# Minibinder design against a flavodoxin-like domain-containing protein

Target sequence: MAKKTLILYYSWSGNTKKIAEKIKYEIPDSDLQEVTVADGTFDSDQYKTNDIALDQIQGTKEFPEAQMPTIDFNDYDLVLVGSPVWSGYPATPIKSLLEKMKDYKGEVASFFTSAGTNHKAYISHFKEWAAGLNVIGVARDDSEVQTWIK

Starting binder: MSKLIRELLEAIEEAGPEVDAIREKFKKSLDDFKKEDGGYDHFLIYGFIHENFRKFPEILEKTKSIVRSN

Backbone model:
Amino acid sequence: MAKKTLILYYSWSGNTKKIAEKIKYEIPDSDLQEVTVADGTFDSDQYKTNDIALDQIQGTKEFPEAQMPTIDFNDYDLVLVGSPVWSGYPATPIKSLLEKMKDYKGEVASFFTSAGTNHKAYISHFKEWAAGLNVIGVARDDSEVQTWIK
Amino acid sequence: MSKLIRELLEAIEEAGPEVDAIREKFKKSLDDFKKEDGGYDHFLIYGFIHENFRKFPEILEKTKSIVRSN
Repeated sequence: MAKKTLILYYSWSGNTKKIAEKIKYEIPDSDLQEVTVADGTFDSDQYKTNDIALDQIQGTKEFPEAQMPTIDFNDYDLVLVGSPVWSGYPATPIKSLLEKMKDYKGEVASFFTSAGTNHKAYISHFKEWAAGLNVIGVARDDSEVQTWIK
Repeated sequence: MSKLIRELLEAIEEAGPEVDAIREKFKKSLDDFKKEDGGYDHFLIYGFIHENFRKFPEILEKTKSIVRSN
């Protein structure tokens, strides 16, 4: 009955990590994996980080490599992909992560961390980046996790 | 009209007719920048500015400065 679940996330300031850990507590049988980037990819200043990410999205910088262990994604029924919201996009390592999942046949959902904003842009951009994957939902924080795991 | 939006519109107007299409697109996008509480999402606006004013470095820097200051 329970879906074997992998929680993958990128966290810039710790907010997404906090939510990913909360979700792990809610799904104790899940696996939790942080995705990182090379040191210096982004800045400690949020506006400078947004400038870097927007340049990557617009093609004037390369997308960063998603640093993570090799994962056999088809061991999982559900992969949850966690990200902050950067100017209406997922953080750019998420695109590189989704490319590593291109052969995955199971379900994908995304959880995003952001406070009090209209997130239609994030939802649209995540689904675009995840084209070819079976995306079953995109929601703020852990608000839909219980629905996704049934 | 919020102070942020007023200042941005004033700055874009001062840039002159070469950005007329972008000015109209900004005006049509205002509802897309609104948060559920009725304020404006500064980072969505920042993304719009970065994407649309890339070829106009003076107005790009001025409008980014306005967002950062509000």

All structures and binding outcomes here came from computational prediction, and none was measured in an assay.

## The binder's loop and C-terminal end

The first mutant, R68L, replaced an arginine in helix 4 of the starting binder, which served as the initial template. The old residue's contacts were unknown because that design could not be placed reliably on the target. Predicted binding worsened with R68L. The mutant's placement was equally uncertain, leaving no structural explanation, and the mutation was dropped.

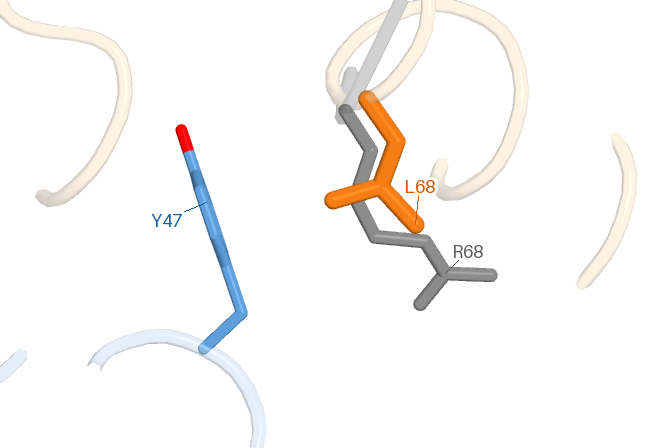
R68L near target Tyr47, with the old side chain in gray, the new one in orange and target residues in blue. The close-ups each come from a single predicted structure, whose polar contacts are dashed; only those that persist from model to model count as bonds in the text.

K35Q changed a lysine in a binder loop, again with no reliable contacts to start from. Against the template, this mutant won on predicted affinity by a wide margin. The binder now had a defined position, with Gln35 hydrogen bonding to target Thr117, including its backbone. A neutral amide can both donate and accept hydrogen bonds, which probably helped it anchor against this polar target loop. K35Q became the template.

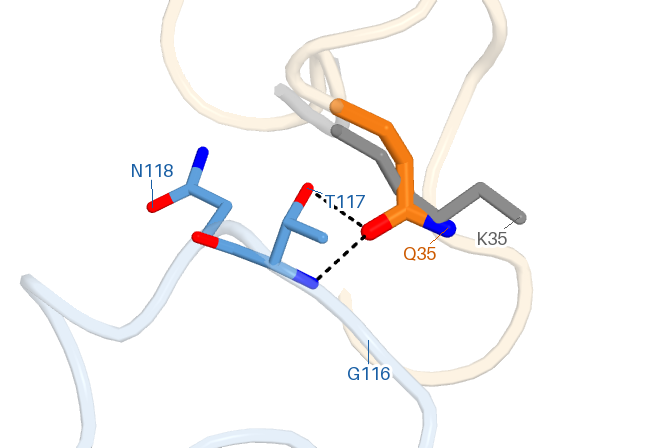
K35Q beside target Gly116, Thr117 and Asn118.

K34R altered the neighbouring loop residue, whose backbone hydrogen bonded to target Asn118. The mutant was predicted to engage the target less strongly than the template did. Arg34 only grazed Asn118, and the hydrogen bond was gone. Although the charge was conserved, the bulkier guanidinium group may have shifted the backbone that made the bond. Lys34 was retained.

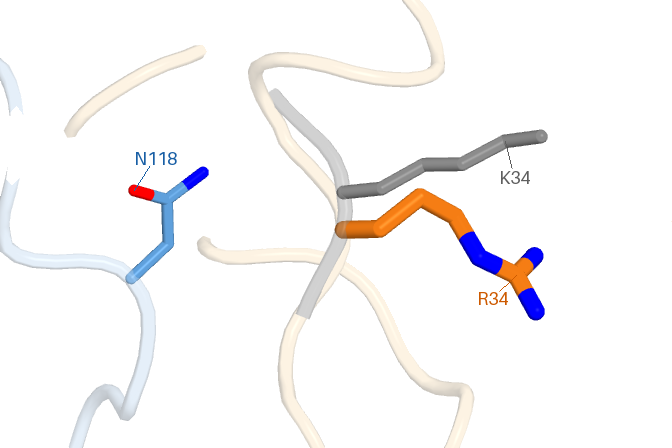
K34R beside target Asn118.

N70H changed the binder's last residue, which had no consistent contact with the target. In its presence, modelled binding appeared enhanced. His70 made no lasting contact either, so the interface did not explain the gain. The mutation joined K35Q in the template.

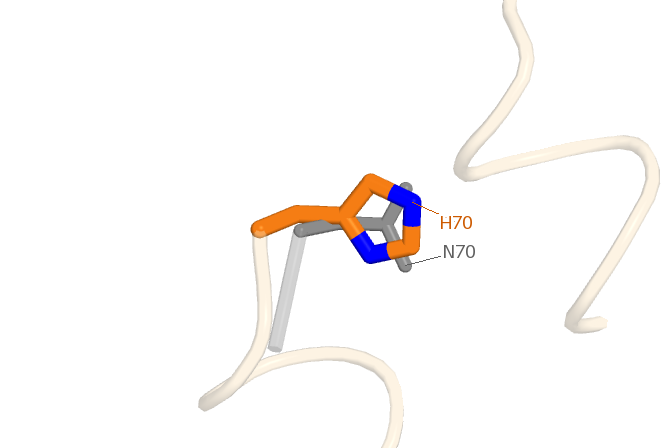
N70H, with no target residue close enough to be drawn.

## Helix 3 and flanking positions

L44I swapped a leucine in binder helix 3, which rested against target Asn118, for its isomer. Predicted binding worsened sharply. Ile44 still lay against Asn118, so no lost contact accounted for the drop. Isoleucine branches closer to the backbone, and the site may have depended on leucine's particular shape. Leu44 stayed.

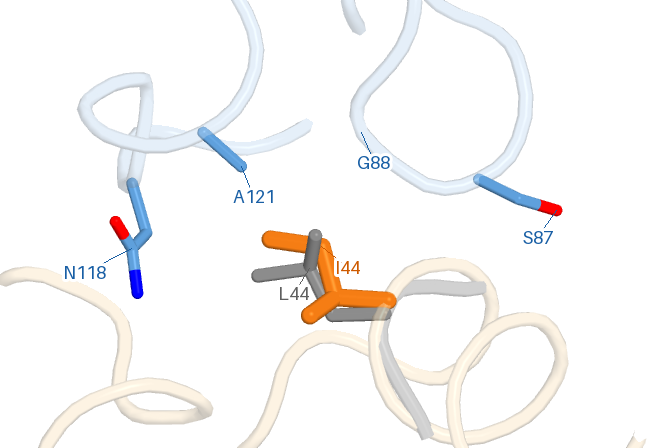
L44I with target Ser87, Gly88, Asn118 and Ala121.

Q35K/Y46W restored the original loop lysine and enlarged an aromatic residue in helix 3. Binder Gln35 had hydrogen bonded to the backbone of target Thr117, while binder Tyr46 had packed against target Tyr47, Asn50 and Asp51 and hydrogen bonded to Asp51. Against the template, the double mutant lost heavily on predicted affinity.

Lys35 merely brushed target Gly116, and binder Glu36 lost its backbone hydrogen bond and packing with Thr117. Trp46 kept the interactions with Tyr47 and Asp51 but not Asn50. Elsewhere, binder His50 gained packing and a hydrogen bond with Asp51, and binder Arg68 formed a salt bridge with target Asp45. Loosening of the loop would fit the earlier K35Q result, but the tryptophan's share of the loss could not be separated. Neither mutation was kept.

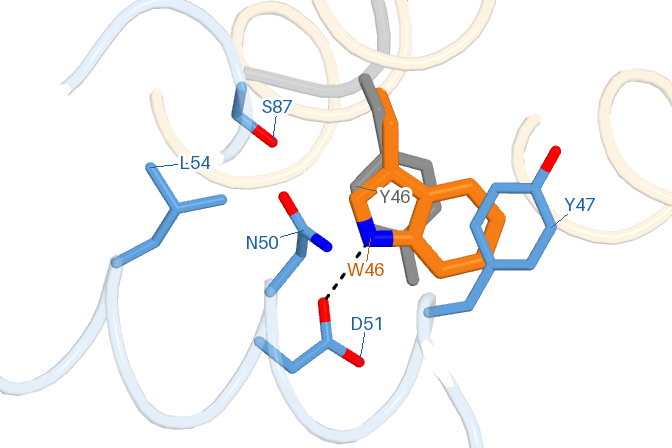
Y46W with target Tyr47, Asn50, Asp51, Leu54 and Ser87.

G47L added a side chain at a helix 3 glycine that lightly touched target Leu54 and Ser87. The mutant was predicted to engage the target far less strongly than the template did, and it could no longer be placed reliably. Glycine probably let the helix approach the target more closely than leucine allowed. Gly47 was retained.

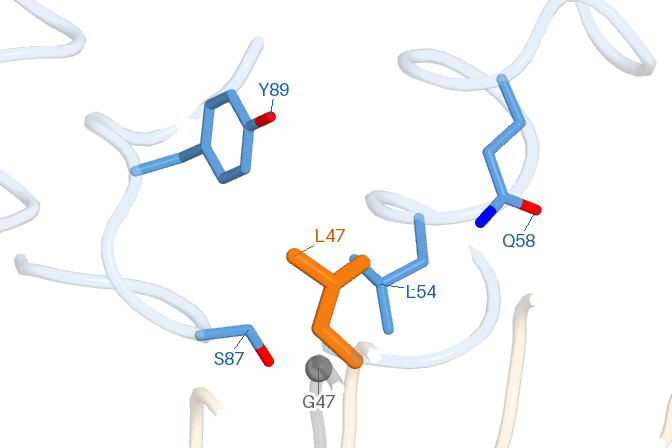
G47L with target Leu54, Gln58, Ser87 and Tyr89.

L44M put a flexible, unbranched side chain in place of the binder leucine lying against target Asn118. In its presence, modelled binding appeared greatly diminished. Met44 left Asn118 and only skimmed target Ser87, Gly88 and Ala121, although binder His50 gained packing with target Asp51 and binder Glu51 with target Gln58. Together with L44I, this suggested that shape mattered here as well as hydrophobicity. The template was unchanged.

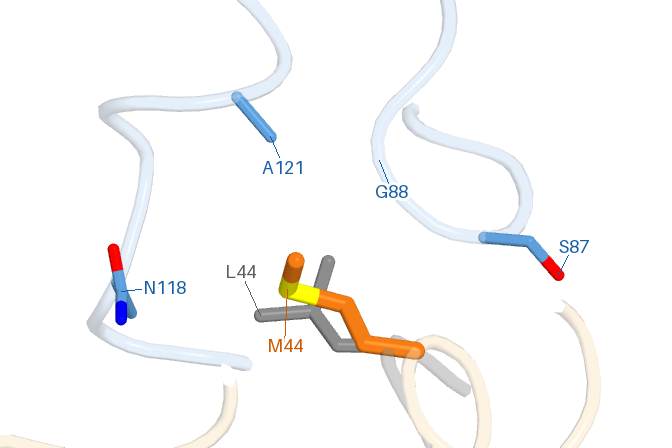
L44M with target Ser87, Gly88, Asn118 and Ala121.

H42Y/H50A replaced two histidines in binder helix 3. His42 had made only marginal contact with target Tyr47, whereas His50 had packed against target Leu54 and hydrogen bonded to target Asp55. Predicted binding worsened severely, and the complex lost its defined arrangement. Alanine cannot make histidine's side-chain hydrogen bond, which offered one plausible cause, but the larger Tyr42 could also have interfered. Both histidines stayed.

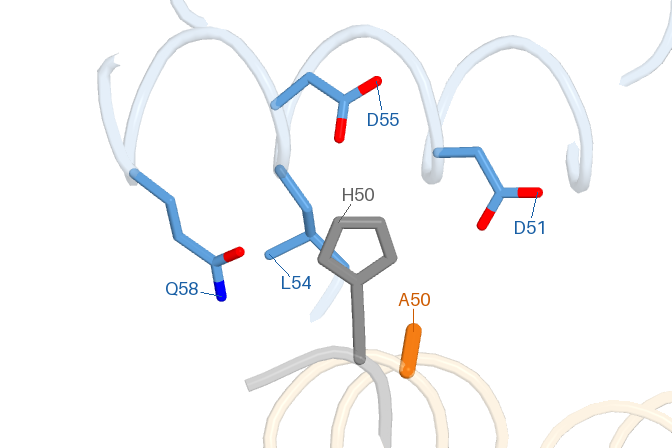
H50A with target Asp51, Leu54, Asp55 and Gln58.

R68S shortened the helix 4 arginine, which in the current template lay against target Tyr47. This mutant lost to the template on predicted affinity by a large margin. Ser68 still contacted Tyr47, so the contacts alone did not explain the result. Arginine's length and positive charge may have suited an aromatic ring on an acidic surface better than a small hydroxyl did. Arg68 was kept.

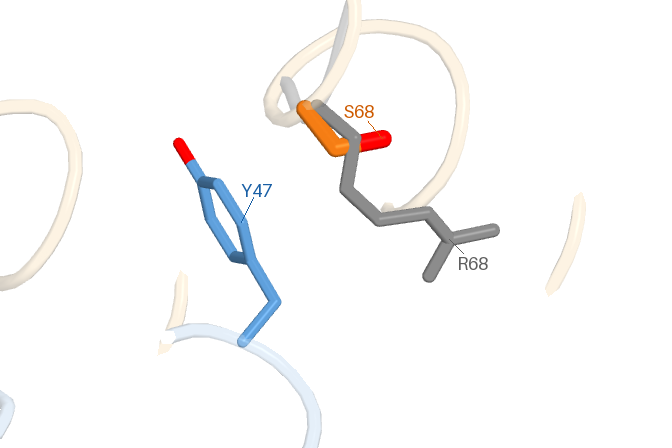
R68S beside target Tyr47.

F43I removed an aromatic ring from binder helix 3. Phe43 had nestled against target Gln46, Tyr47 and Asn50, with its backbone hydrogen bonded to target Ser87. The mutant was predicted to engage the target much less strongly than the template did. No dependable binding geometry remained, probably because a shorter, branched side chain could not fill the space of the broad, flat ring. The mutation was discarded.

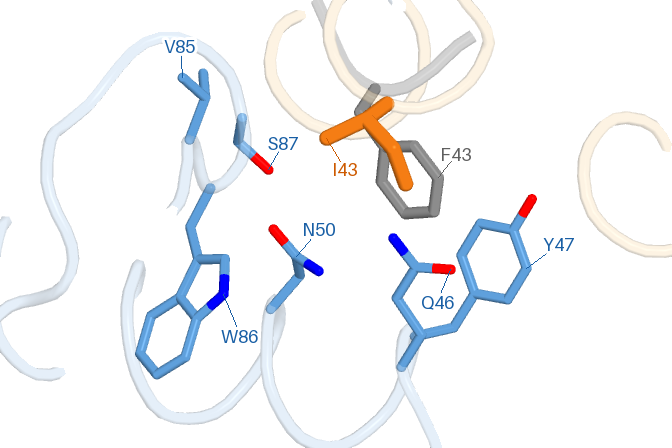
F43I with target Gln46, Tyr47, Asn50, Val85, Trp86 and Ser87.

## The target's helical face and adjoining loops

E51Y/T63V changed one residue each in binder helices 3 and 4. Glu51 had only brushed target Gln58, and Thr63 had made no persistent target contact. With the pair present, modelled binding appeared enhanced. Tyr51 packed against Gln58, while Val63 remained off the interface. The ring may have offered a better packing surface, and removing a negative charge near the target's aspartates may have helped. Valine could also have acted through the binder's fold, so neither mutation could be credited alone. Both entered the template.

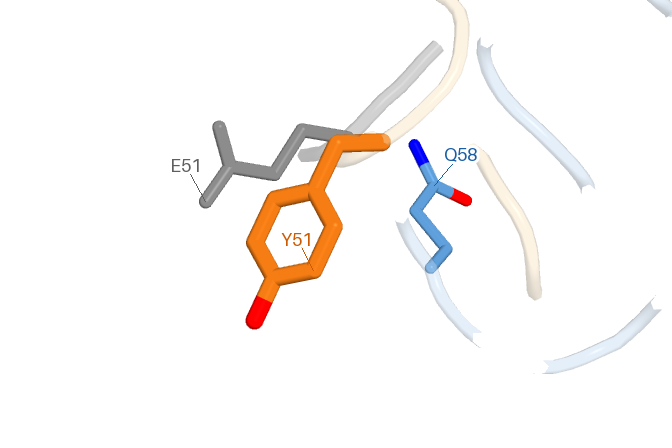
E51Y beside target Gln58.

G47R placed a long, charged side chain at the binder glycine that sat just within reach of target Leu54 and Ser87. Predicted binding worsened greatly. Arg47 nevertheless packed against target Leu54 and Tyr89 and hydrogen bonded to the Ser87 backbone. Binder Phe43 also gained packing with Ser87, and binder Tyr51 gained packing and a hydrogen bond with Leu54. As with G47L, added bulk probably disturbed the helix's close approach, at a cost the extra contacts did not repay. Gly47 stayed.

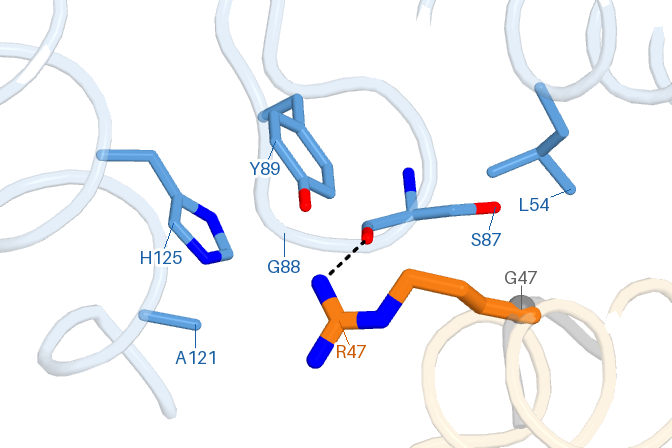
G47R with target Leu54, Ser87, Gly88, Tyr89, Ala121 and His125.

F43K/L44E put charges at adjacent hydrophobic positions in binder helix 3. Phe43 had contacted target Gln46, Tyr47, Asn50 and Ser87, and Leu44 had rested on target Asn118. Against the template, the mutant lost heavily on predicted affinity, and its placement became unreliable. Burying charged groups is costly and may have added to the loss of packing. Other substitutions at each position had already fared poorly alone, so either mutation could have been responsible. Neither was carried forward.

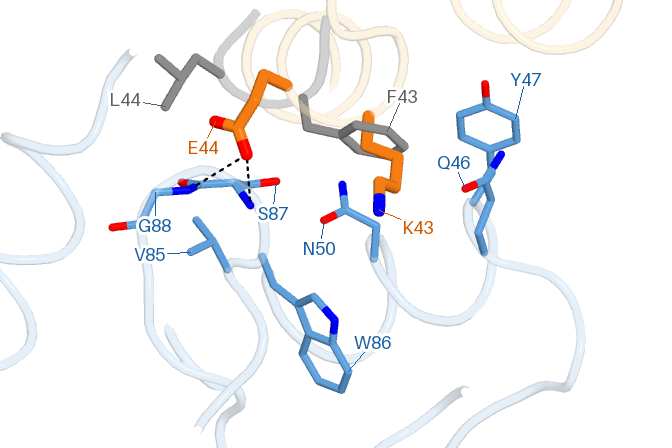
F43K/L44E with target Gln46, Tyr47, Asn50, Val85, Trp86, Ser87 and Gly88.

R68T introduced a small, branched polar residue where the binder's arginine met target Tyr47. The mutant was predicted to engage the target far less strongly than the template did. Thr68 preserved the contact, leaving the drop without a direct explanation. Leucine, serine and threonine all lacked arginine's reach and charge, so one or both of those properties probably mattered. Arg68 remained.

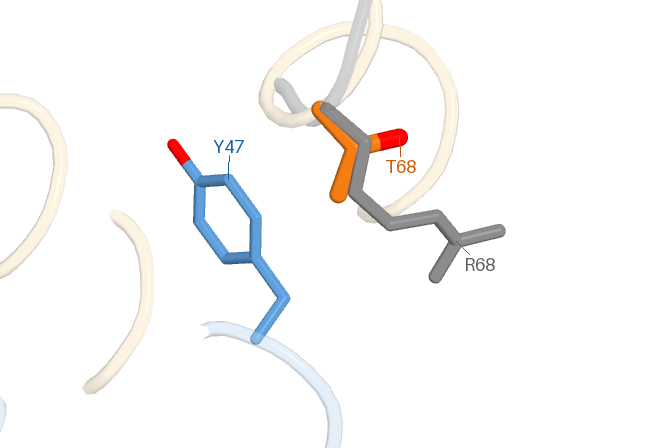
R68T beside target Tyr47.

H50R replaced the binder histidine that now packed against target Asp51 and Leu54 and hydrogen bonded to target Asp55. In its presence, modelled binding appeared strongly diminished. Arg50 formed salt bridges with both aspartates, hydrogen bonded to the Asp51 backbone and stayed against Leu54, but binder Tyr51 lost its packing with target Gln58. The compact imidazole ring may have fitted this site in a way that charge pairing could not replace. His50 was retained.

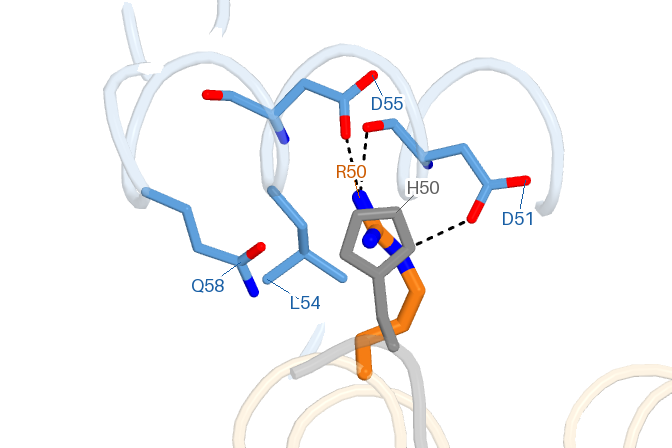
H50R with target Asp51, Leu54, Asp55 and Gln58.

Q35R changed the binder glutamine that hydrogen bonded to the backbone of target Thr117. Predicted binding worsened. Arg35 instead bonded to the backbone of target Ala115 and lay against Gly116. Binder Glu36 traded its backbone bond to Thr117 for hydrogen bonds with target Gly116 and His119 and a salt bridge with target Arg140, while binder Leu44 came off target Asn118. Like lysine, the long cationic side chain seemed to seat the loop less favorably than glutamine did. Gln35 stayed.

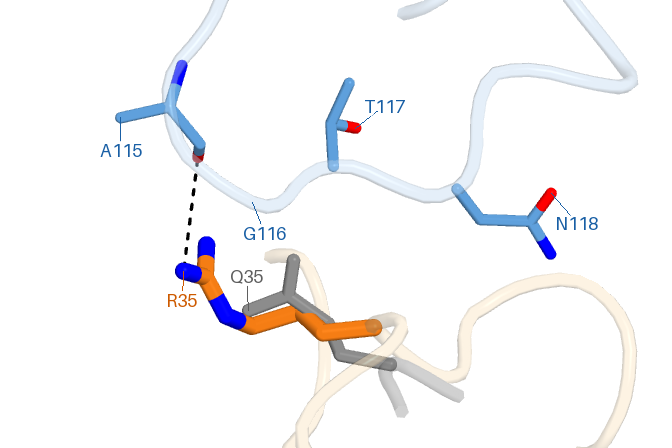
Q35R with target Ala115, Gly116, Thr117 and Asn118.

H50I made a purely hydrophobic residue of the binder histidine that contacted target Asp51, Leu54 and Asp55. Against the template, the mutant lost badly on predicted affinity and had no well-defined position on the target. Isoleucine might have suited Leu54, but it offered the aspartates no polar partner. Considered with the alanine and arginine mutants, this suggested a need for both compact packing and hydrogen bonding. The mutation was dropped.

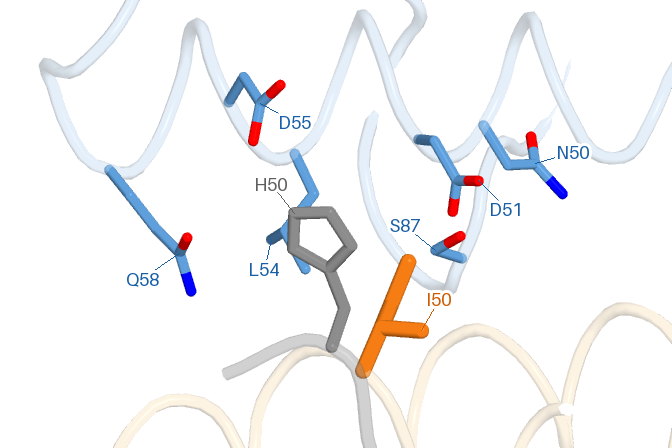
H50I with target Asn50, Asp51, Leu54, Asp55, Gln58 and Ser87.

K34S/Y46R altered the binder's loop and helix 3 together. The Lys34 backbone had hydrogen bonded to target Asn118, and Tyr46 had lain against target Tyr47, Asn50 and Asp51, hydrogen bonding to the last. The mutant was predicted to engage the target much less strongly than the template did, and it could not be positioned with confidence. Loss of the aromatic ring, a change in loop shape or both may have been responsible. Neither mutation was kept.

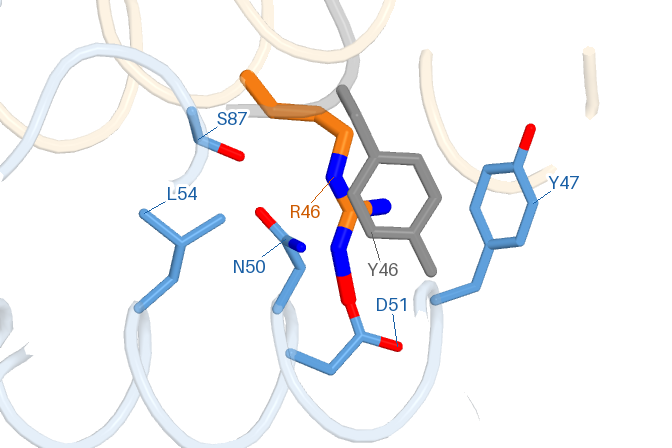
Y46R with target Tyr47, Asn50, Asp51, Leu54 and Ser87.

## The interface as a whole

The best design carried K35Q/E51Y/T63V/N70H. It was predicted to bind far better than the starting binder, with a confidently modelled interface.

Final binder: MSKLIRELLEAIEEAGPEVDAIREKFKKSLDDFKQEDGGYDHFLIYGFIHYNFRKFPEILEKVKSIVRSH

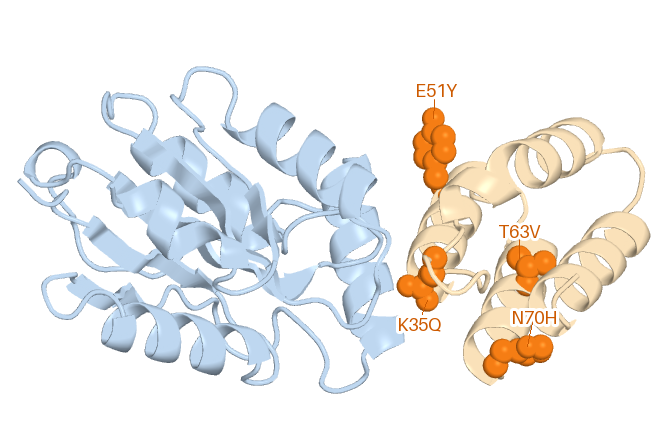
The final complex, with the target in pale blue, the binder in pale orange and side chains that differ from the start as orange spheres.

At the target's Thr117 and Asn118 loop, the predictions favored hydrogen bonding that relied heavily on the backbone. Binder Asp32 and Lys34 bonded through their backbones to Asn118, and Glu36 did so to Thr117. Position 35 did best with glutamine's neutral amide, and position 34 did better with lysine than arginine.

Along binder helix 3, they favored closely fitting shapes: aromatic Phe43 against target Gln46, Tyr47 and Asn50, Leu44 against target Asn118, and glycine at position 47. Binder Tyr46 and His50 combined ring packing with hydrogen bonds to target Asp51 and Asp55, respectively, although Tyr46 was never mutated alone. Binder Tyr51 covered target Gln58, but its benefit was seen only alongside Val63. In helix 4, long basic side chains completed the interface, with the untested Lys64 pairing with target Asp51 and Arg68 lying against target Tyr47.

The predictions argued against bulk at binder position 47, a positive charge at 35, a shorter neutral residue at 68 and any of the tested replacements for Phe43, Leu44 or His50. Even conservative swaps could be costly, and extra hydrogen bonds or salt bridges did not ensure stronger predicted binding.